Engineer: The target is the bacterial circadian clock protein KaiB.

Target sequence: MSTIKLRLYIAGRTATAEKAIRNLHRIASELEQRGEELDIEVNDVLERPQLAEDERILAAPLLIKKLPPPVRRIVGDLSEQEKILIGIDLVTDKGSGDEEA

Starting minibinder: SEAERVAAIMNEVLRRYGLNGVKVQLFLGNYLSIPLGSLTLIIDPPPDDPDKEKFRRSREDIKAAAPPELRPVIDEILDIADKWFDEDLERRRQ

Predicted structure:
């Protein structure tokens, strides 16, 4: 049983960061409804700058899927949910538009 | 300070690209923050042992997400940071 491990890194509680957090929760809810187990954290690099150094974070908001492999990184406010799911390798391009087959 | 000097150079780049409402901000331990709309660039002070490969990979992630019109100014800012890290490392080797 693999758990999907997601880490969202923000730089202060800006409007863009709040949007990214909301969008992450929407993505998480959809994955949970499909039976996935999730391990999600939101970290603010302005409060814990060592995290930015350790992960070499040069932009925020940043979503990192750490598990399952491979590691994927997406910069931005996560506003295009289907593209985010495809970009972190959790859904195919046909996920929402598949022929119910 | 070196962070303030680097910030001034980056601010000159922002002005050159017509981004007059954007300023480099300093925070905790001389980190630099550059808000560019839907993303914020974060530049840490020079590390003791820079990881060039991780820096390169992070630049790829930013380019993939950035609006096309911002890619040139982002590249110049990240080049300034990369040079800052190189100069700091060379200074410590002496």
């Amino acid at each position: 049983m693999s758990t999907i491990k997601l880490r969202l890194y923000i730089a202060g509680r800006t409007a863009t960061a709040e949007k990214a957090i909301r969008n992450l929760h929407r993505i998480a809810s959809e994955l949970e409804q499909r039976g996935e187990e999730l391990d999600i954290e939101v970290n603010d690099v302005l409060e814990r700058p060592q995290l930015a150094e350790d992960e070499r974070i040069l932009a925020a908001p940043l979503l990192i899927k750490k598990l399952p492999p491979p590691v994927r990184r997406i910069v931005g406010d996560l506003s295009e949910q289907e593209k985010i799911l495809i970009g972190i390798d959790l859904v195919t391009d046909k996920g929402s538009g598949d022929e119910e087959a | 300070s070196e962070a303030e000097r680097v910030a001034a150079i980056m601010n000159e780049v922002l002005r050159r690209y017509g981004l007059n409402g954007v300023k480099v901000q300093l925070f905790l331990g001389n980190y630099l923050s550059i808000p560019l709309g839907s993303l914020t660039l974060i530049i840490d002070p020079p590390p003791d042992d820079p990881d060039k490969e991780k820096f390169r990979r992070s630049r790829e992630d930013i380019k993939a997400a950035a609006p096309p019109e911002l890619r040139p100014v982002i590249d110049e800012i990240l080049d300034i940071a990369d040079k800052w890290f190189d100069e700091d490392l060379e200074r410590r080797r002496q």

The structures and outcomes discussed here are computed predictions, unverified by measurement.

Binder L39 sits in a loop and rests against target V75. Is L39→S a gain, a loss or neutral for binding?

Analyst: A large predicted loss. The binder can no longer be placed reliably on KaiB. Serine is small and polar, so it probably cannot supply the hydrophobic contact that leucine makes. The starting sequence remains the working design.

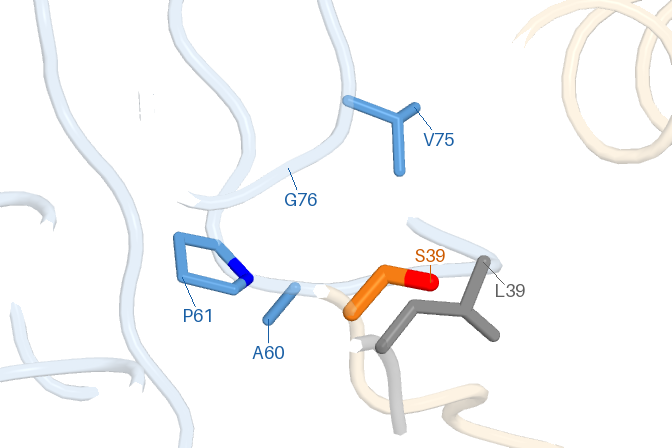
L39→S near target A60, P61, V75 and G76, with the old side chain gray, the new one orange and target residues blue. These views use one predicted model apiece and draw its polar contacts as dashes; the text goes by what most predictions agree on, which may be fewer bonds.

Engineer: Binder Y31, on the second strand, contacts target P49 and hydrogen-bonds to E53. Binder S58, on the second helix, touches target L58. Does Y31→V/S58→F disrupt association?

Analyst: No, predicted association is about the same, and neither mutation is kept. V31 has no lasting contact with KaiB, while F58 reaches target R56, L58, L62 and R73. A gain at one site may offset a loss at the other, but the pair cannot establish that.

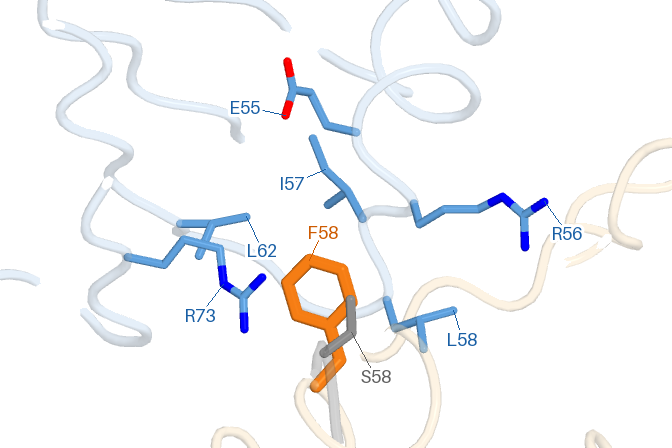
S58→F among target R56, L58, L62 and R73.

Engineer: Binder A65, on the second helix, lies against target V75. Claim: A65→K binds better than the working design. Agree or disagree?

Analyst: Disagree; it is predicted to bind worse. No dependable arrangement of the complex emerges. A long, charged lysine may fit poorly where a methyl group meets a hydrophobic side chain, and alanine stays.

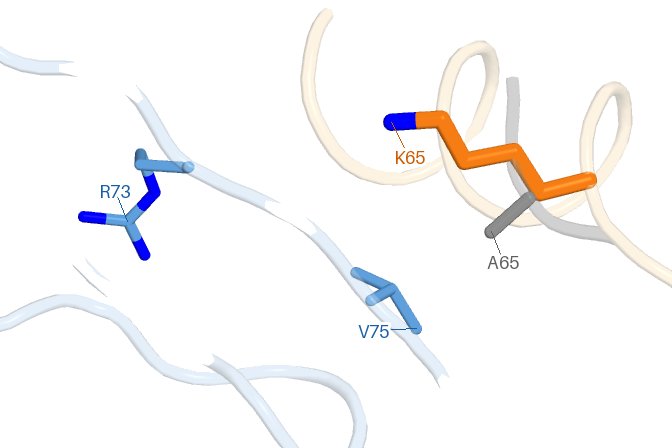
A65→K beside target R73 and V75.

Engineer: Binder loop residue G37 grazes target T16, and binder T40, on the third strand, makes a backbone hydrogen bond with target A60. Is the G37→T/T40→Q version a better binder?

Analyst: No, it is expected to be a poorer binder and is set aside. Its position on KaiB is too uncertain to read contacts from. Threonine might restrict a turn that needs glycine's flexibility, or glutamine might support the strand less well than threonine. Either mutation could be responsible.

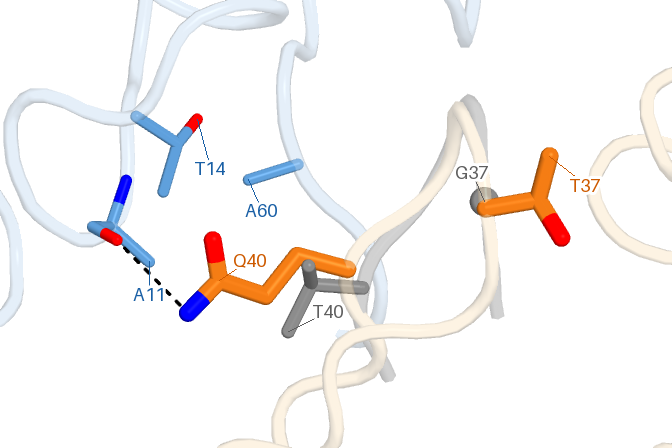
G37→T/T40→Q with target A11, T14 and A60.

Engineer: Binder S38, in the same loop, lightly brushes target T16, A60, P61 and G76. Does S38→F make the binder stickier?

Analyst: Yes, stickier in the prediction, and S38→F joins the working design. Phenylalanine still only skims target T16, P61 and G76, so the contacts do not explain the improvement.

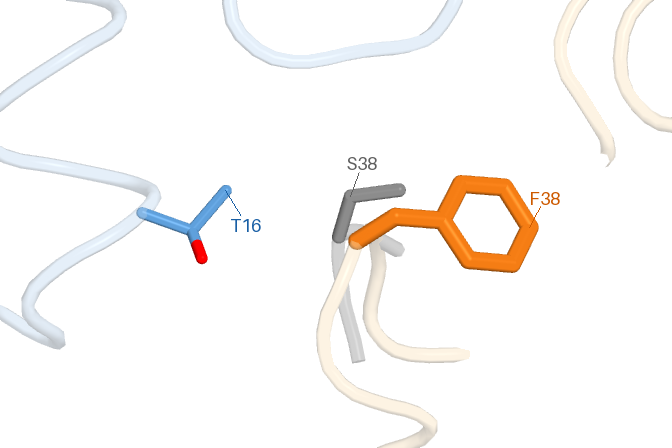
S38→F next to target T16.

Engineer: Binder K54, on the second helix, leans against target R56. Does K54→H impair binding?

Analyst: No, it greatly improves predicted binding and is carried forward. Histidine keeps the contact with target R56 and adds a hydrogen bond to its backbone, although binder A65 loses its contact with target V75. The new bond probably helps, as may removing a positive charge beside arginine.

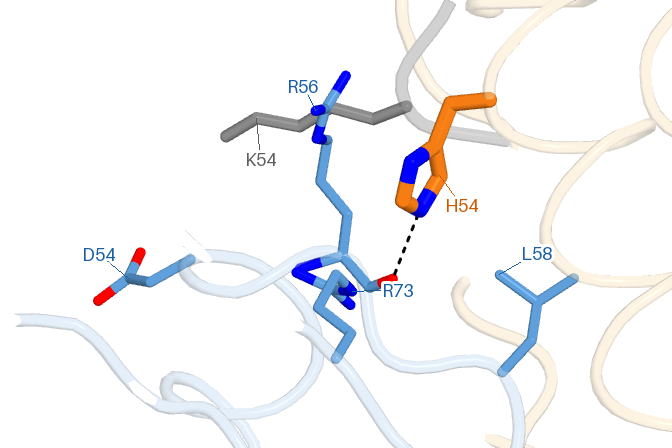
K54→H with target D54, R56, L58 and R73.

Engineer: Binder D61, farther along that helix, only just reaches target V75. Label D61→Y as gain, loss or neutral.

Analyst: A predicted loss, so aspartate stays. Tyrosine settles against target R73 and V75, while binder L39 loses its contact with target A59. The ring may gain its own contacts at the expense of the fit nearby.

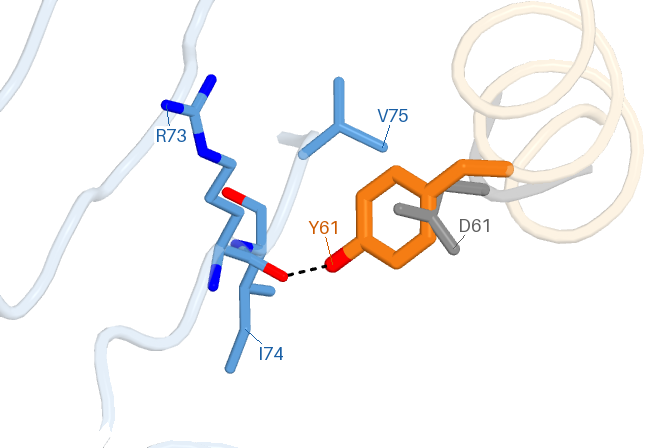
D61→Y alongside target R73, I74 and V75.

Engineer: Binder Y31 touches target P49 and hydrogen-bonds to E53. Does Y31→F disrupt association?

Analyst: No, modelled association is essentially unaffected, and the working design keeps tyrosine. Phenylalanine gives up the hydrogen bond but lies against target P49, A52 and E53. That suggests the aromatic ring matters more here than the hydroxyl.

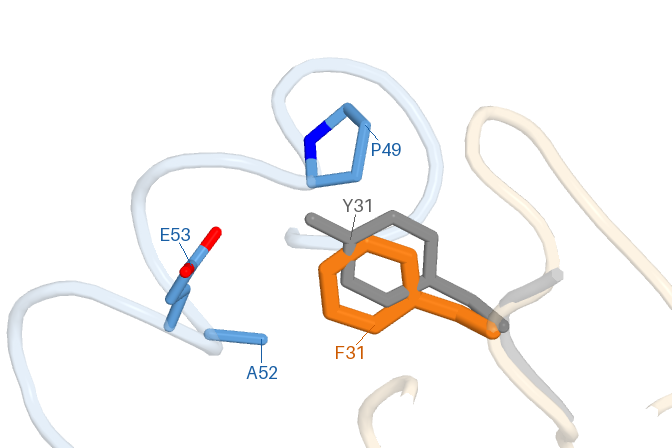
Y31→F against target P49, A52 and E53.

Engineer: Binder L28, on the first strand, contacts target P49, and binder loop residue D44 sits against target E53. Claim: L28→R/D44→R is a better binder than the working design. Agree or disagree?

Analyst: Agree, it is predicted to bind better, and both mutations are kept. R44 forms a salt bridge with target E53, while R28 only grazes target L46, E47 and P49. Binder F27 also gains contact with target V45. Turning a pairing of two acids into an attraction is a plausible cause, though neither mutation is seen alone.

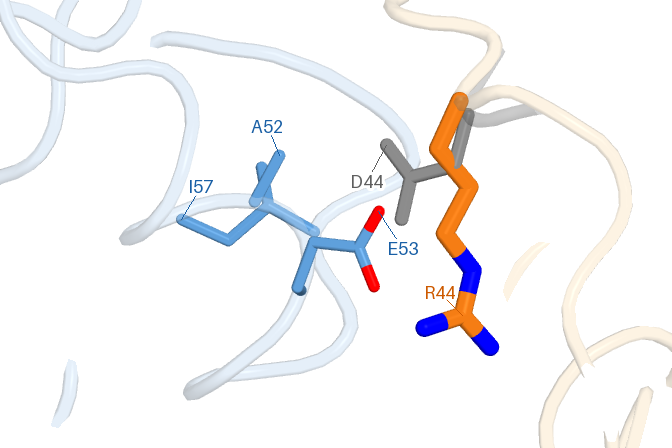
D44→R near target A52, E53 and I57.

Engineer: Binder F38 now brushes target T16, and binder L39 rests on target A59. Is the F38→K/L39→F version better than the working design?

Analyst: No, it is predicted to be a far poorer binder, and both mutations are dropped. K38 makes only glancing contact with target T16, P61 and D77, as does F39 with target A60 and P61. Undoing the favorable phenylalanine at 38 and losing leucine's fit against target A59 could both contribute.

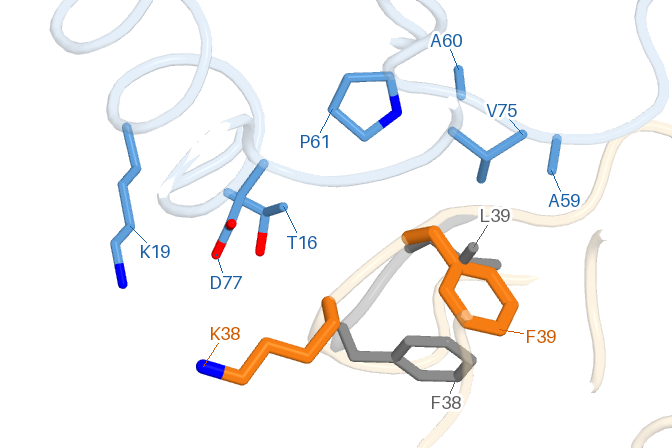
F38→K/L39→F with target T16, A59, A60, P61 and D77.

Engineer: Binder F27, on the first strand, covers target V45, L46 and P49. Binder loop residue D51 forms a salt bridge with target R56. Does F27→G/D51→E make the binder stickier?

Analyst: No, much less sticky by prediction, so the working design stands. E51 preserves the salt bridge, but G27 makes no sustained contact, and binder Y31 loses its hold on target E53. Removing the ring from a hydrophobic patch seems the likelier cause, though the pair does not isolate it.

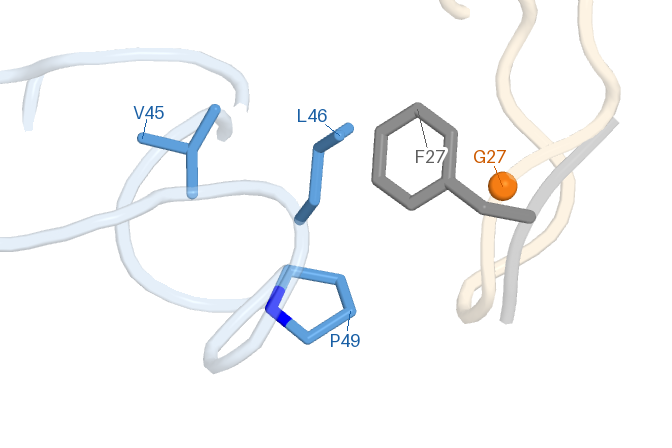
F27→G facing target V45, L46 and P49.

Engineer: Binder I62, on the second helix, nestles against target L58 and A59. Does I62→R impair binding?

Analyst: Yes, predicted binding is impaired, and isoleucine stays. Arginine touches both residues and even hydrogen-bonds to the backbone of target L58. However, packing is lost between binder F27 and target V45, and between binder Y31 and target E53. One hydrogen bond may not repay the cost of putting a charge in a hydrophobic spot.

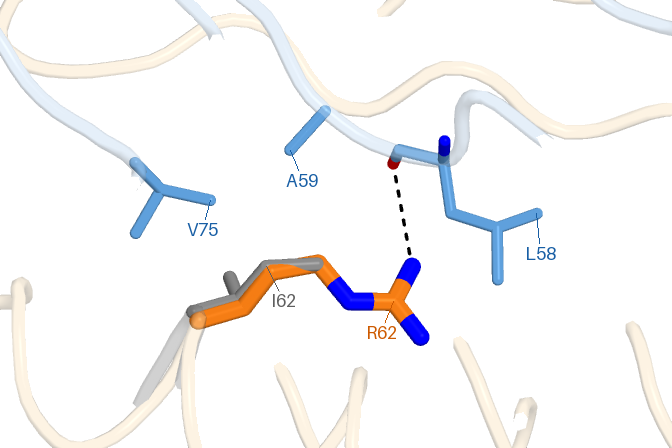
I62→R beside target L58, A59 and V75.

Engineer: Binder Y31 now lies across target P49, A52 and E53, hydrogen-bonding to E53 and the backbone of P49. Is Y31→Q a gain, a loss or neutral?

Analyst: A large predicted loss, and it is not kept. Glutamine hardly reaches target A52 and makes neither hydrogen bond. A flexible polar chain seems a poor substitute for the ring. Valine was tolerated here earlier, but it came with S58→F, which may have compensated.

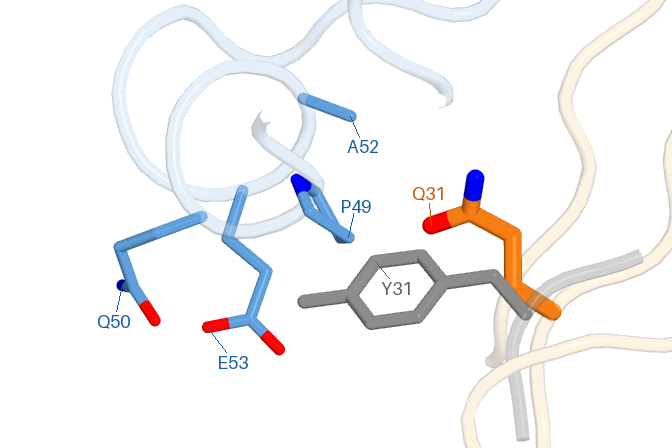
Y31→Q with target P49, Q50, A52 and E53.

Engineer: Take that same tyrosine together with binder H54, which touches target R56 and bonds to its backbone. Does Y31→L/H54→K disrupt association?

Analyst: Yes, modelled association is severely disrupted, so neither is adopted. L31 retains only target P49. K54 still touches target R56 but lacks the backbone bond, and binder D51 loses its salt bridge to that arginine. Since this reverses the strongly favorable K54→H, leucine's share of the loss is unclear.

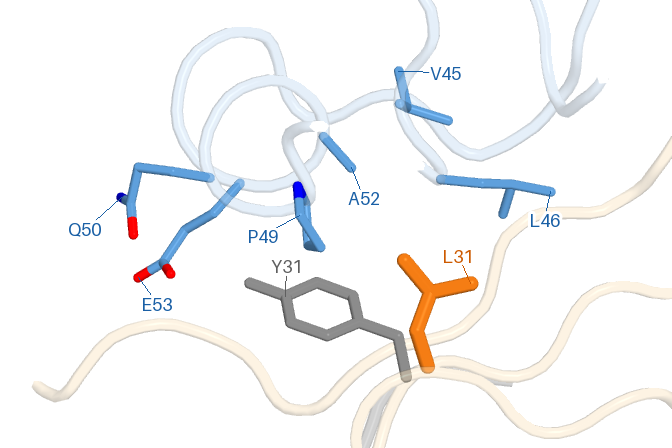
Y31→L near target L46, P49, A52 and E53.

Engineer: Claim: H54→Y, which puts a different ring in place of the histidine bonded to target R56, makes a better binder. Agree or disagree?

Analyst: Disagree; it is expected to bind worse, and histidine stays. Tyrosine contacts target R56 and R73, but the backbone hydrogen bond disappears, along with the salt bridge from binder D51. Histidine's compact ring probably positions a bonding nitrogen in a way that neither tyrosine nor lysine can match.

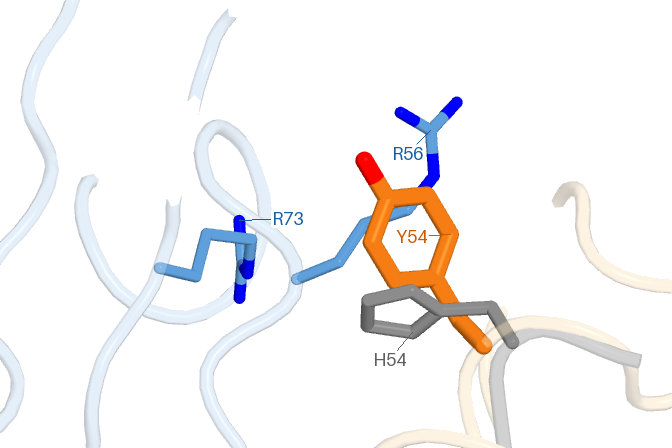
H54→Y with target R56 and R73.

Engineer: Binder F55, on the second helix, presses against target L58. Is the F55→Y version a better binder than the working design?

Analyst: No, it is computed to be a poorer binder and is left out. Tyrosine still meets target L58, so the local contacts offer little explanation. Its hydroxyl may be costly to bury in nonpolar surroundings.

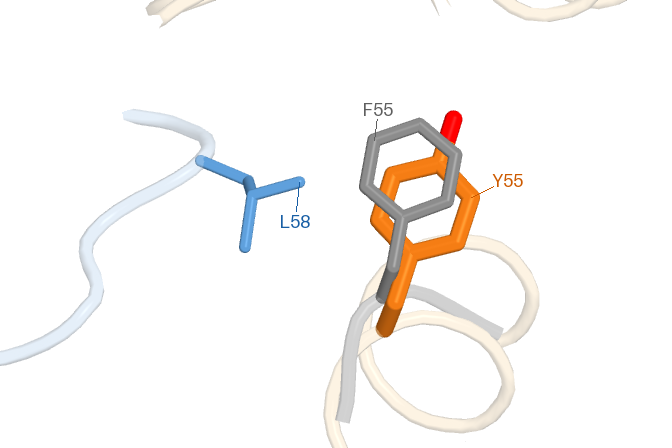
F55→Y next to target L58.

Engineer: Binder L41, on the third strand, has only faint contact with target L58 and A59. Does L41→Y make the binder stickier?

Analyst: No, it is predicted to be far less sticky, so leucine remains. Tyrosine's contacts are just as faint, while binder L39 shifts from target A59 to V75. The bulkier side chain may disturb the strand, whose residues 40 and 42 bond to KaiB's backbone, but the contacts do not account for so large a loss.

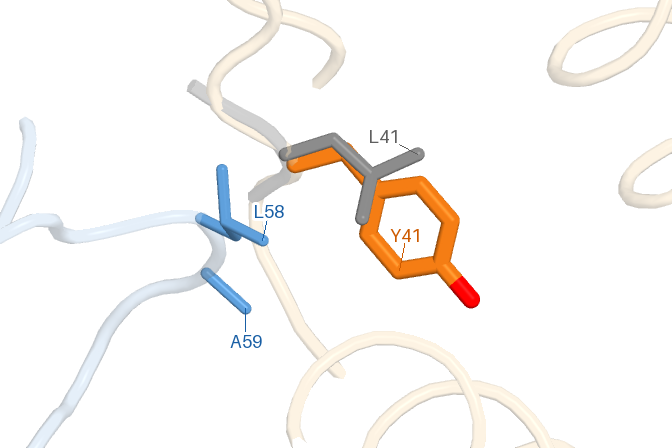
L41→Y near target L58 and A59.

Engineer: Binder D61 still just grazes target V75. Does D61→N impair binding?

Analyst: No; predicted binding is left intact, and the working design keeps aspartate. Asparagine makes the same light contact, and binder L39 picks up target V75. Taken with D61→Y, this suggests that size matters more here than the negative charge.

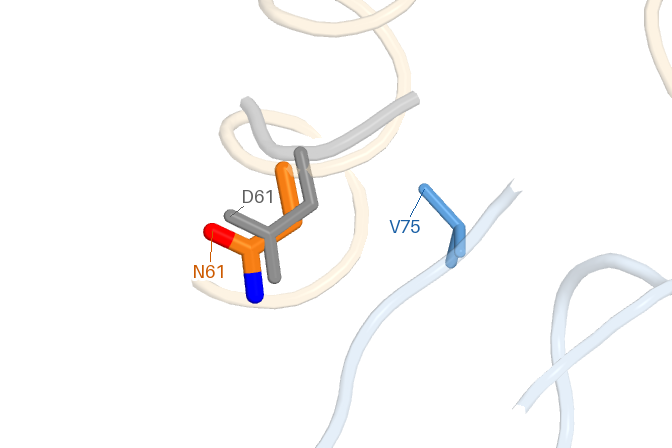
D61→N beside target V75.

Engineer: Binder L39 contacts target A59, and binder H54 bonds to the backbone of target R56. Label L39→I/H54→Y as gain, loss or neutral.

Analyst: A predicted loss, and neither is kept. I39 meets target A60 instead of A59. Y54 touches target R56 and hydrogen-bonds to R73, but lacks histidine's backbone bond. H54→Y was unfavorable alone and could explain this result, so isoleucine is not shown to be harmful.

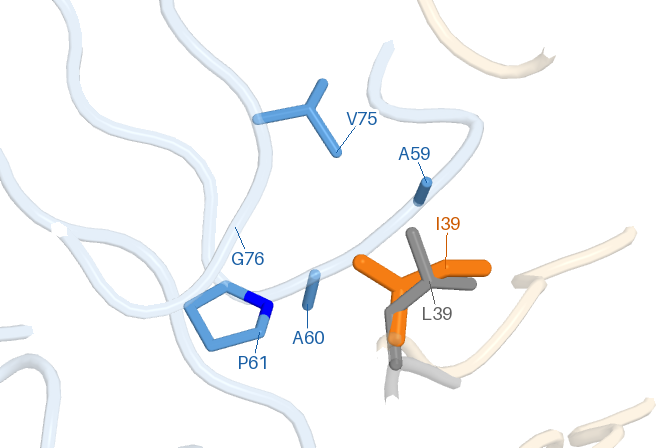
L39→I among target A59, A60, P61, V75 and G76.

Engineer: Which design ranks highest overall?

Analyst: The one carrying L28→R/S38→F/D44→R/K54→H. It is predicted to bind far better than the start, and its interface is modelled with confidence.

Final sequence: SEAERVAAIMNEVLRRYGLNGVKVQLFRGNYLSIPLGFLTLIIRPPPDDPDKEHFRRSREDIKAAAPPELRPVIDEILDIADKWFDEDLERRRQ

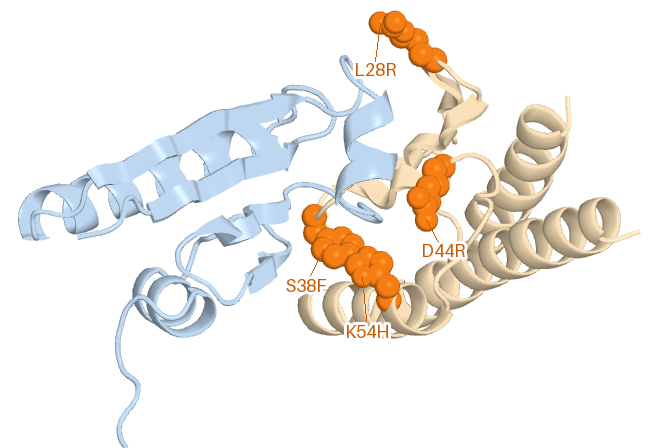
The whole final complex, with KaiB pale blue, the binder pale orange and the side chains that differ from the start as orange spheres.

Engineer: What does KaiB want from a binder?

Analyst: The predictions favor a strand that pairs with KaiB's backbone, with binder T40 and I42 bonding to target A60 and L58, surrounded by well-fitted hydrophobic side chains. Binder F55 and I62 cover target L58, and binder L39 meets target A59. Nearby, they favor aromatic rings: phenylalanine at binder 27 over target V45, L46 and P49, and tyrosine or phenylalanine at binder 31 over target P49, A52 and E53.

The preferred polar partners are histidine at binder 54 and an acid at 51 for target R56, plus arginine at binder 44, seen only together with R28, for target E53. Phenylalanine at binder 38 is also favored, for unclear reasons.

The predictions disfavor serine at binder 39, glutamine at 31, long positive side chains at 62 or 65, lysine at 54, and tyrosine at 41, 54, 55 or 61. Added bulk or an extra hydrogen bond appears to help only when the surrounding fit survives.